The binder, a nanobody, covers a patch of a Blautia flavodoxin domain-containing protein made of a methionine-rich helix, neighbouring loops and part of another helix. Every gain, loss or tie described here, like every structure, comes from computation rather than measurement.

Target: MREVIIYCSKTGFTKRYAQWLQESLGCSCIPWEEVQTVDLGSYDTVIFASWIHAGKIQQLPWFLSQSLKAATKIVLVTGAAPPDNEETRRTLEANFKDCRQEEYKVFYLQSGLCYEKMGWKDRLMMKVFSKMLDRMKEKDGTKKEMAGLVKNSFDYSKRENLQPVIEYAERHCR

Starting nanobody: QVQLVETGGGLVQPGGSLRLSCTASGFTLNRGIMTWYRQAPGKQRELVAVIGILISYSNYTDSVRGRFTISRDNTKNMVYLQMNSLKPEDTAVYYCNVGENPSWGQGTQVTVSS

The predicted pose of the binder on its target:
């Protein structure tokens, strides 16, 4: 069985996950920018790893438009939000609304924020967001976990988060 | 200039449900943050729910957590507030906003009464 990982990354979190997965699976790992040098039709499993920006999984429309022969198609989505937050689930559903979702296996992997690598527009939006989260009225002030977290850069990426992906890929690739 | 139009309010019995909609036009750089506020008679406007776009994350004031759901449709520039298990204390005029836009819409009245 031949496997390939294609990753789209801007701040490095998605690349790190892709490299960790490559180490575990022992397969080809190609940045999205070089994907045109690869015959995707020759692979049995294609893994597309990308990140959420402004509610959109980057380069997902490209991936969904490919007519792949692969029996197994996996999408790894990275984002700063916790996986158990309702909006995380809704964002994933929205990105796949117009396709046959059973054709793709989707995993969400929490990443982080790196303010040092953000453009000024994104930093401004994050400051407004943090301010709004601080203003939420809660009967127990200790429930402002995310409001505190987004004030600074953080990294919640972990190799262990890939365990379900590895198990799925090994089960469906042999 | 951001213009905000709220719809979907009405009179419901305790335990009922309503879905509010907000259309926003004339967006600014901070349109990536959408909020719902409410203002009961004689009270100040309070933040009820927030949804961010850069981090796909939503949060709620404790009095509505588990009962209200904020969501957005980025392709239509719309935000929604699904309100379930409504209580008389939820009676208020509800307003949406984008970022820290100083202009408010007319709001939509929600009345929860038997």
């Amino acid at each position: 069985m031949r496997e390939v990982i294609i990753y789209c990354s801007k701040t490095g979190f998605t690349k790190r996950y892709a490299q960790w997965l490559q180490e575990s699976l022992g397969c080809s790992c190609i940045p999205w920018e070089e994907v045109q040098t690869v015959d995707l039709g020759s692979y049995d499993t294609v893994i597309f790893a990308s990140w959420i920006h402004a509610g959109k999984i980057q380069q997902l429309p490209w991936f969904l438009s490919q007519s792949l022969k692969a029996a197994t198609k996996i999408v790894l989505v990275t984002g700063a939000a916790p996986p158990d937050n309702e909006e995380t689930r809704r964002t994933l559903e929205a990105n796949f609304k117009d396709c046959r979702q059973e054709e793709y296996k989707v995993f969400y992997l929490q990443s982080g924020l790196c303010y040092e690598k953000m453009g000024w527009k994104d930093r401004l939006m994050m400051k407004v967001f943090s301010k709004m989260l601080d203003r939420m009225k809660e009967k127990d002030g200790t429930k402002k976990e995310m409001a505190g977290l987004v004030k600074n850069s953080f990294d919640y990426s972990k190799r262990e988060n890939l365990q379900p992906v590895i198990e799925y890929a090994e089960r469906h690739c042999r | 200039q951001v213009q905000l139009v709220e719809t979907g309010g009405g009179l419901v019995q305790p335990g009922g449900s309503l879905r509010l909609s907000c259309t926003a036009s004339g967006f600014t750089l901070n349109r990536g943050i959408m909020t719902w506020y409410r203002q009961a008679p004689g009270k100040q406007r309070e933040l009820v729910a927030v949804i961010g776009i850069l981090i796909s994350y939503s949060n709620y004031t404790d009095s509505v957590r588990g009962r209200f759901t904020i969501s957005r449709d980025n392709t239509k520039n719309m935000v929604y507030l699904q309100m379930n298990s409504l209580k008389p204390e939820d009676t208020a005029v509800y307003y949406c906003n984008v970022g820290e836009n100083p202009s408010w819409g007319q709001g939509t009245q929600v009345t929860v009464s038997s």

Numbering runs sequentially along each chain, without an antibody scheme. Mutations are always in the binder, and each candidate is made from and compared with the baseline, the best design so far.

How would you characterise the predicted binding outcome of Ile51→Pro/Gly52→Ser/Tyr57→Gln/Gly99→Ala? Predicted binding is severely impaired, with no reliable pose. In the baseline, Ile51 rests on target Glu87, the glycines only graze the target, and Tyr57 lies against target Pro82, Asn85, Phe129, Leu133 and Met146. Losing that ring or kinking CDR2 with proline could each be costly.

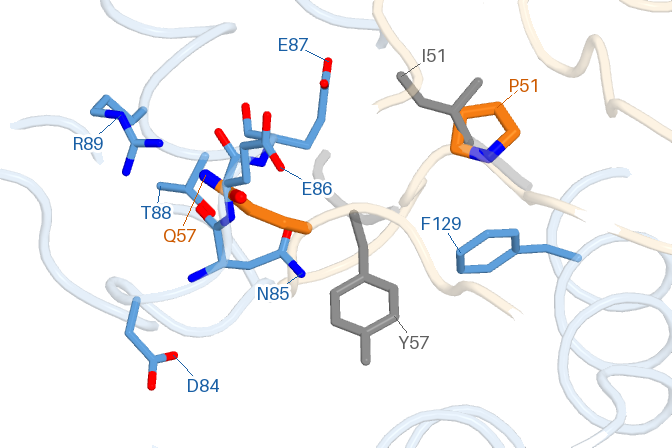
Tyr57→Gln and Ile51→Pro are overlaid on the baseline pose near target Asn85, Glu87 and Phe129, with old side chains gray, new ones orange and target residues blue. The close-ups each come from a single predicted structure, whose polar contacts are dashed; the text counts only contacts that most of the models share.

Would Ile53→Thr/Ser58→Asp be predicted to bind more weakly than the baseline, or more strongly? Far more weakly, the prediction says, and the complex cannot be placed with confidence. Baseline Ile53 touches target Ala54 and makes a backbone hydrogen bond with target Gly55, while Ser58's backbone bonds to target Asn85. Aspartate may be unwelcome near target Glu86 and Glu87.

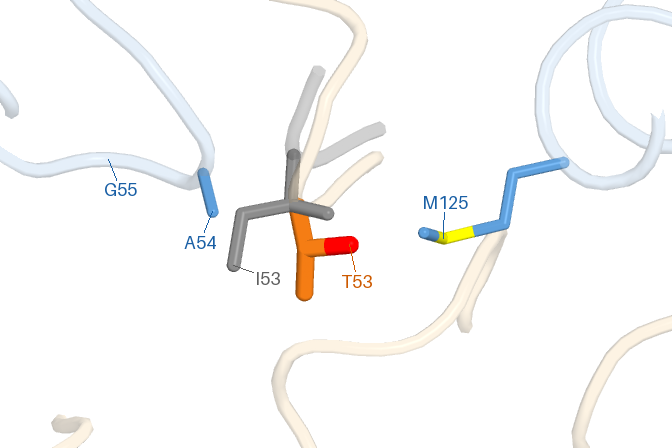
Ile53→Thr is overlaid on the baseline pose by target Ala54 and Gly55.

What is the verdict on Gly32→Arg/Ile33→Val/Ile53→Lys/Ser56→Trp? Highly detrimental in the model, which finds no convincing pose. Baseline Ile33 meets target Val128 and Phe129, and Ser56 hydrogen-bonds to target Thr91. Tryptophan cannot supply serine's hydroxyl, and it may crowd the interface, as may the two long cations.

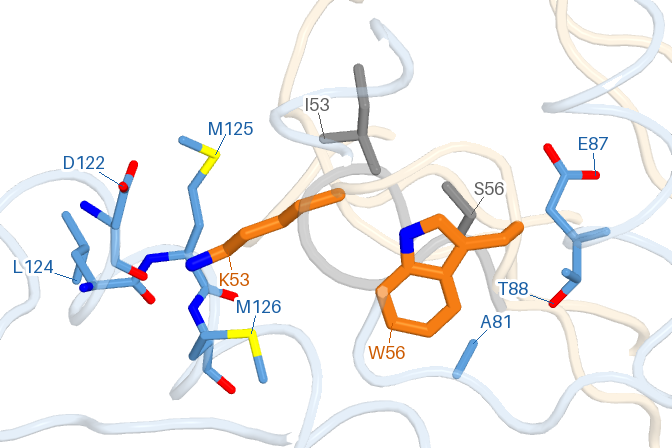
Ser56→Trp and Ile53→Lys are overlaid on the baseline pose among target Glu87, Thr88, Asp122 and Met125.

Is Ile33→Arg/Tyr57→Phe expected to bind the target worse? Yes, much worse by prediction, again without a dependable pose. Phenylalanine keeps the ring at 57, so suspicion falls on placing a charge against hydrophobic target Val128 and Phe129, though the lost hydroxyl may matter too.

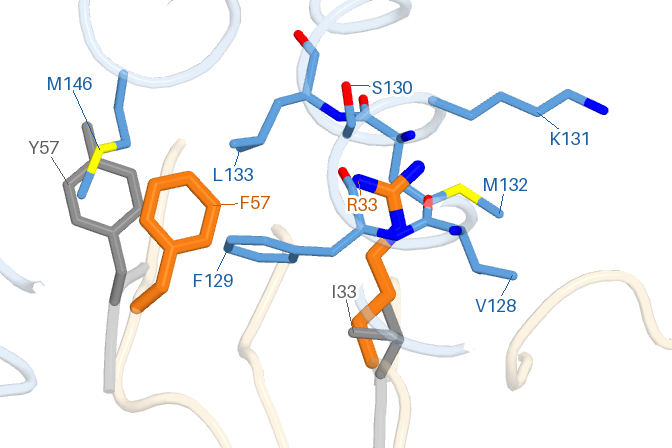
Tyr57→Phe and Ile33→Arg are overlaid on the baseline pose near target Val128, Phe129 and Leu133.

Could you tell me whether Ile33→Leu/Tyr57→Arg improves computed affinity? No, predicted affinity drops sharply, and no trustworthy pose emerges. Leucine preserves the greasy character of 33, whereas arginine probably suits the largely nonpolar surroundings of Tyr57 poorly.

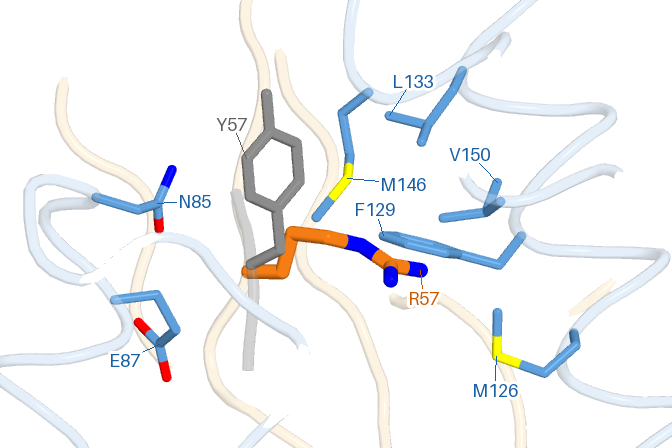
Tyr57→Arg is overlaid on the baseline pose near target Phe129, Leu133 and Met146.

How would you describe the outcome of Asn30→Ser/Ile53→Ser? Predicted binding improves, and this becomes the baseline. Asn30 has no stable contact, while Ser30 brushes target Ala54. Ser53 only skims target Ala54 and Met125, giving up isoleucine's packing and the backbone bond to target Gly55. These contacts do not explain the gain, though smaller side chains may let the loops settle.

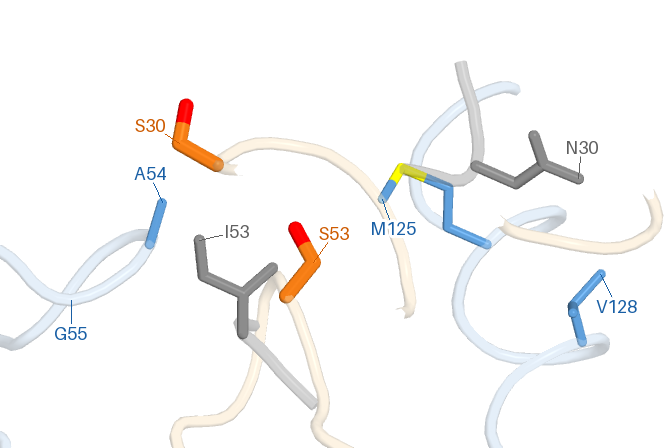
Ile53→Ser and Asn30→Ser are shown by target Ala54, Gly55 and Met125.

Would Ile33→Val/Gly52→Thr be expected to bind more weakly or more strongly? More strongly, as predicted here, and both mutations are carried forward. Valine keeps isoleucine's contacts with target Met125, Val128 and Phe129, and threonine presses on Phe129, which glycine hardly reaches. Binder Ile55 leaves target Ala81 and Leu113, but Phe27 gains target Met125, Arg31 a salt bridge to target Asp122, and Ser56 a backbone bond to target Thr88. The pair seems to improve the fit around the helix.

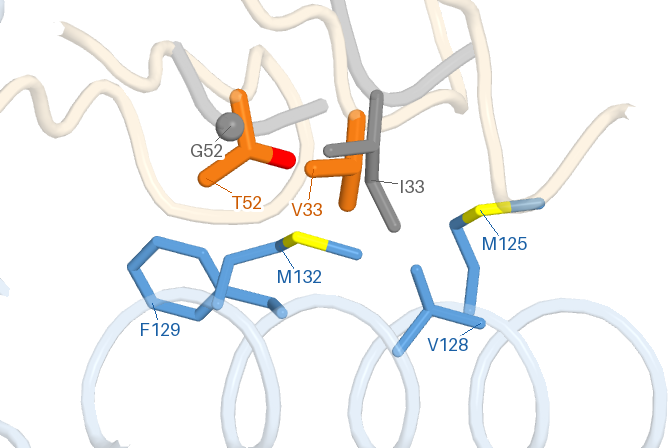
Ile33→Val and Gly52→Thr are shown against target Met125, Val128 and Phe129.

And the verdict on Arg31→Pro/Ser56→Val/Ser58→Arg/Glu100→Asp? Strongly detrimental, as modelled. Pro31 forfeits the salt bridge to target Asp122. Val56 touches target Ile52 and Thr91 but loses serine's hydrogen bonds to target Thr88 and Thr91, and Arg58 bonds to Thr91 instead of target Asn85. Asp100 keeps the bridge to target Lys131 but not Arg135. Dismantling so many polar links plausibly explains the fall.

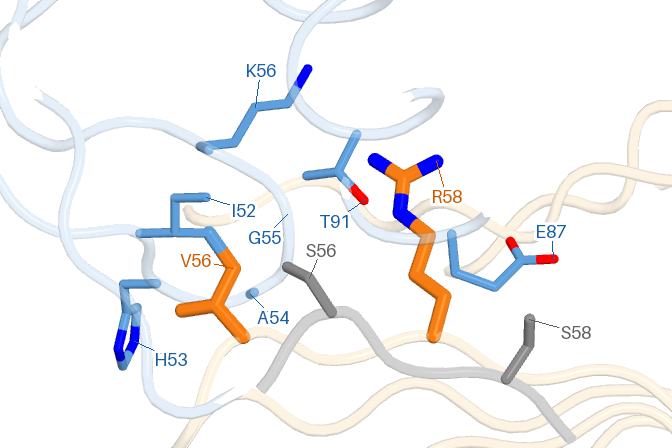
Ser56→Val and Ser58→Arg are shown near target Ile52, Glu87 and Thr91.

Is Val50→Ile/Ser58→Leu predicted to bind worse? Yes, it is expected to. Ile50 meets the same target Phe129, Met132 and Met136 as valine. Leu58 keeps the backbone bond to target Asn85 and adds packing on target Glu86 and Glu87, but binder Tyr60 loses its hydrogen bond to Glu86 and Tyr57 slips off target Ala81. A greasy group among acids may be a poor trade.

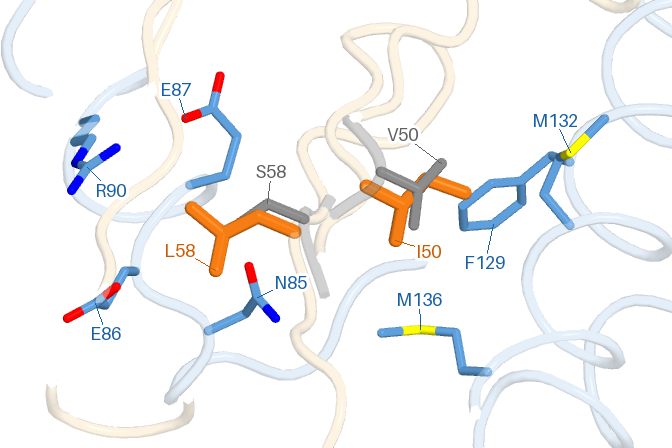
Val50→Ile and Ser58→Leu are shown with target Glu86, Glu87, Phe129 and Met132.

Can you say whether Leu29→Ile/Met34→Thr/Thr52→Asn/Glu100→Asp improves predicted affinity? Yes, computed affinity improves, making this the baseline. Positions 29 and 34 have no lasting target contact before or after. Asn52 stays on target Phe129, and Asp100 retains glutamate's bridges to target Lys131 and Arg135. Binder Leu54 gains a backbone bond with target Ala54, while Glu46 loses its bridge to target Lys137 and Ile55 leaves target Ala80. The benefit may be indirect, through loop shape, and no single mutation can claim it.

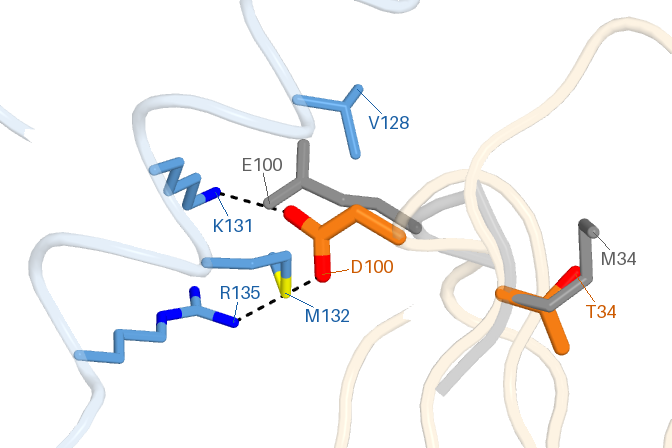
Glu100→Asp and Met34→Thr are shown with target Lys131, Met132 and Arg135.

How would you characterise Ser30→Thr/Leu54→Pro? Predicted binding is impaired. Thr30 grazes target Ala54 just as serine does. Pro54 keeps the backbone bond to that alanine and touches target Met125, but no longer reaches target Asp122. Binder Phe27, Arg31 and Val33 each lose a contact, suggesting that CDR1 sits less well, despite gains at Tyr57 and Ser58.

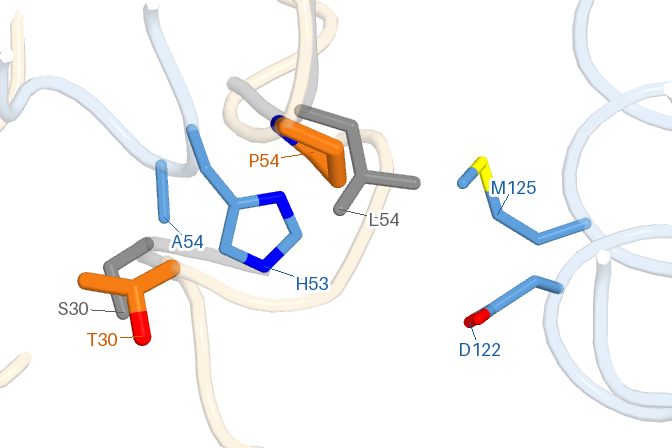
Leu54→Pro and Ser30→Thr are shown by target Ala54, Asp122 and Met125.

Would predicted binding for Arg31→Pro/Tyr57→Arg/Gly99→Lys/Asp100→Ser be weaker or stronger? Much weaker in the model, and in a different pose. Pro31 and Ser100 hold no steady contact, so the salt bridges from both positions vanish. Arg57 abandons tyrosine's site for target Ser130, Lys131, Asp134 and Lys151, and Lys99 lands on target Ser153. Removing several anchors together probably unseats the binder.

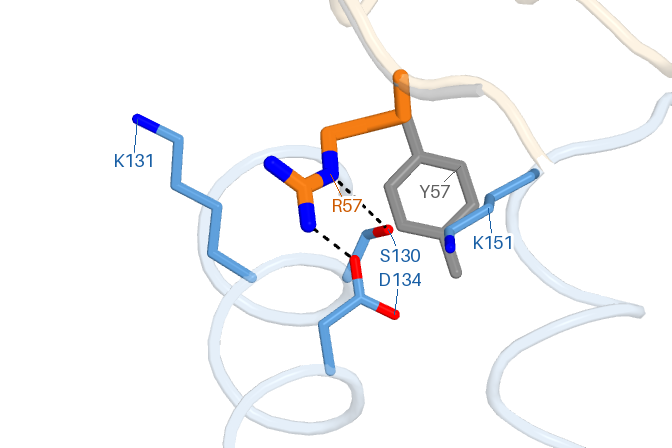
Tyr57→Arg is shown near target Ser130, Lys131, Asp134 and Lys151, with the baseline binder overlaid on the new pose.

What is the verdict on Arg31→Lys/Ile51→Phe? Detrimental, by prediction. Lysine keeps the charge but loses arginine's links to target His53 and Asp122. Phe51 rests on target Glu87 as isoleucine does, while binder Leu54 loses its backbone bond to target Ala54 and the hydrophobic contacts reshuffle. Either the lost links or the bulkier ring could be responsible.

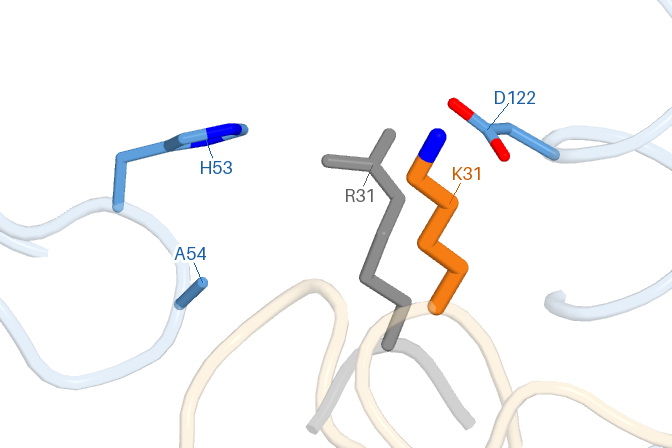
Arg31→Lys is shown by target His53, Ala54 and Asp122.

Is Arg31→Lys/Leu54→Met expected to bind worse? No, it is predicted to bind about equally, and the baseline stays. Lys31 again misses target His53 and Asp122, only brushing target Met125. Met54 lacks leucine's backbone bond but extends its packing to target Met126. Either methionine compensates, or Arg31 matters less than its contacts suggest and Phe51 causes the previous drop.

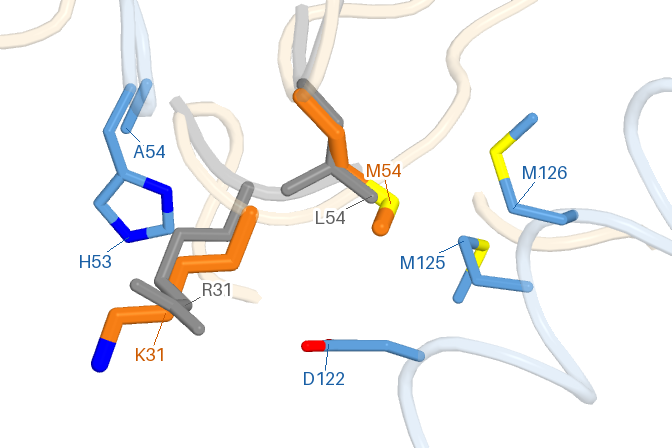
Leu54→Met and Arg31→Lys are shown with target His53, Asp122, Met125 and Met126.

Could you tell me whether Thr35→Ile/Ser53→Met/Ile55→Leu/Tyr57→Met improves predicted affinity? No, modelled affinity falls steeply. Positions 35 and 53 keep their partners, but Leu55 loses target Phe129, and Met57 loses target Pro82 and Asn85 while picking up target Val150. Hydrogen bonds from binder Tyr37, Leu54 and Ser56 also disappear. Hydrophobicity alone seems no substitute for shape.

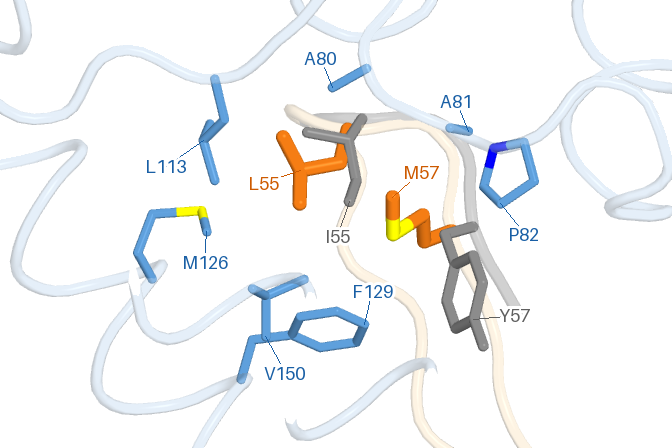
Tyr57→Met and Ile55→Leu are shown among target Pro82, Met126, Phe129 and Val150.

The best design overall combines Leu29→Ile/Asn30→Ser/Ile33→Val/Met34→Thr/Gly52→Asn/Ile53→Ser/Glu100→Asp. It is predicted to bind far better than the start, with a confidently modelled interface.

Final nanobody: QVQLVETGGGLVQPGGSLRLSCTASGFTISRGVTTWYRQAPGKQRELVAVINSLISYSNYTDSVRGRFTISRDNTKNMVYLQMNSLKPEDTAVYYCNVGDNPSWGQGTQVTVSS

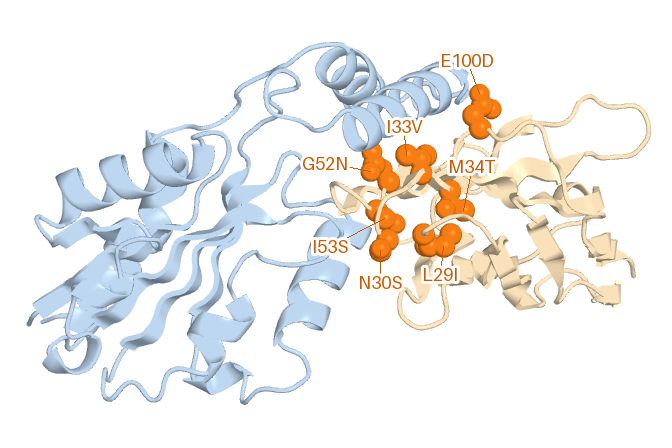
The final complex is shown with the target pale blue, the binder pale orange and side chains that differ from the start as orange spheres.

The predictions favor a binder that covers target Met125, Val128, Phe129 and Met132 with snug nonpolar side chains, here Val33, Val50 and Ile55, helped by threonine or asparagine at 52 and leucine or perhaps methionine at 54. Tyr57 spans target Pro82, Phe129 and Met146, and every candidate replacing it fares far worse, though always alongside other mutations.

Around that core, they favor serines at binder positions 30, 53, 56 and 58, the last two bonding to target Thr88, Thr91 and Asn85. An acid at 100 suits target Lys131 and Arg135, and Arg31 suits target Asp122, although its necessity is uncertain. Binder framework residues Tyr37, Asp62 and Arg65 add polar links to target Arg135, Lys137 and Glu138. The likeliest things to avoid are charge at 33 or 57, bulk at 53, 56 or 58, and proline at 31, 51 or 54.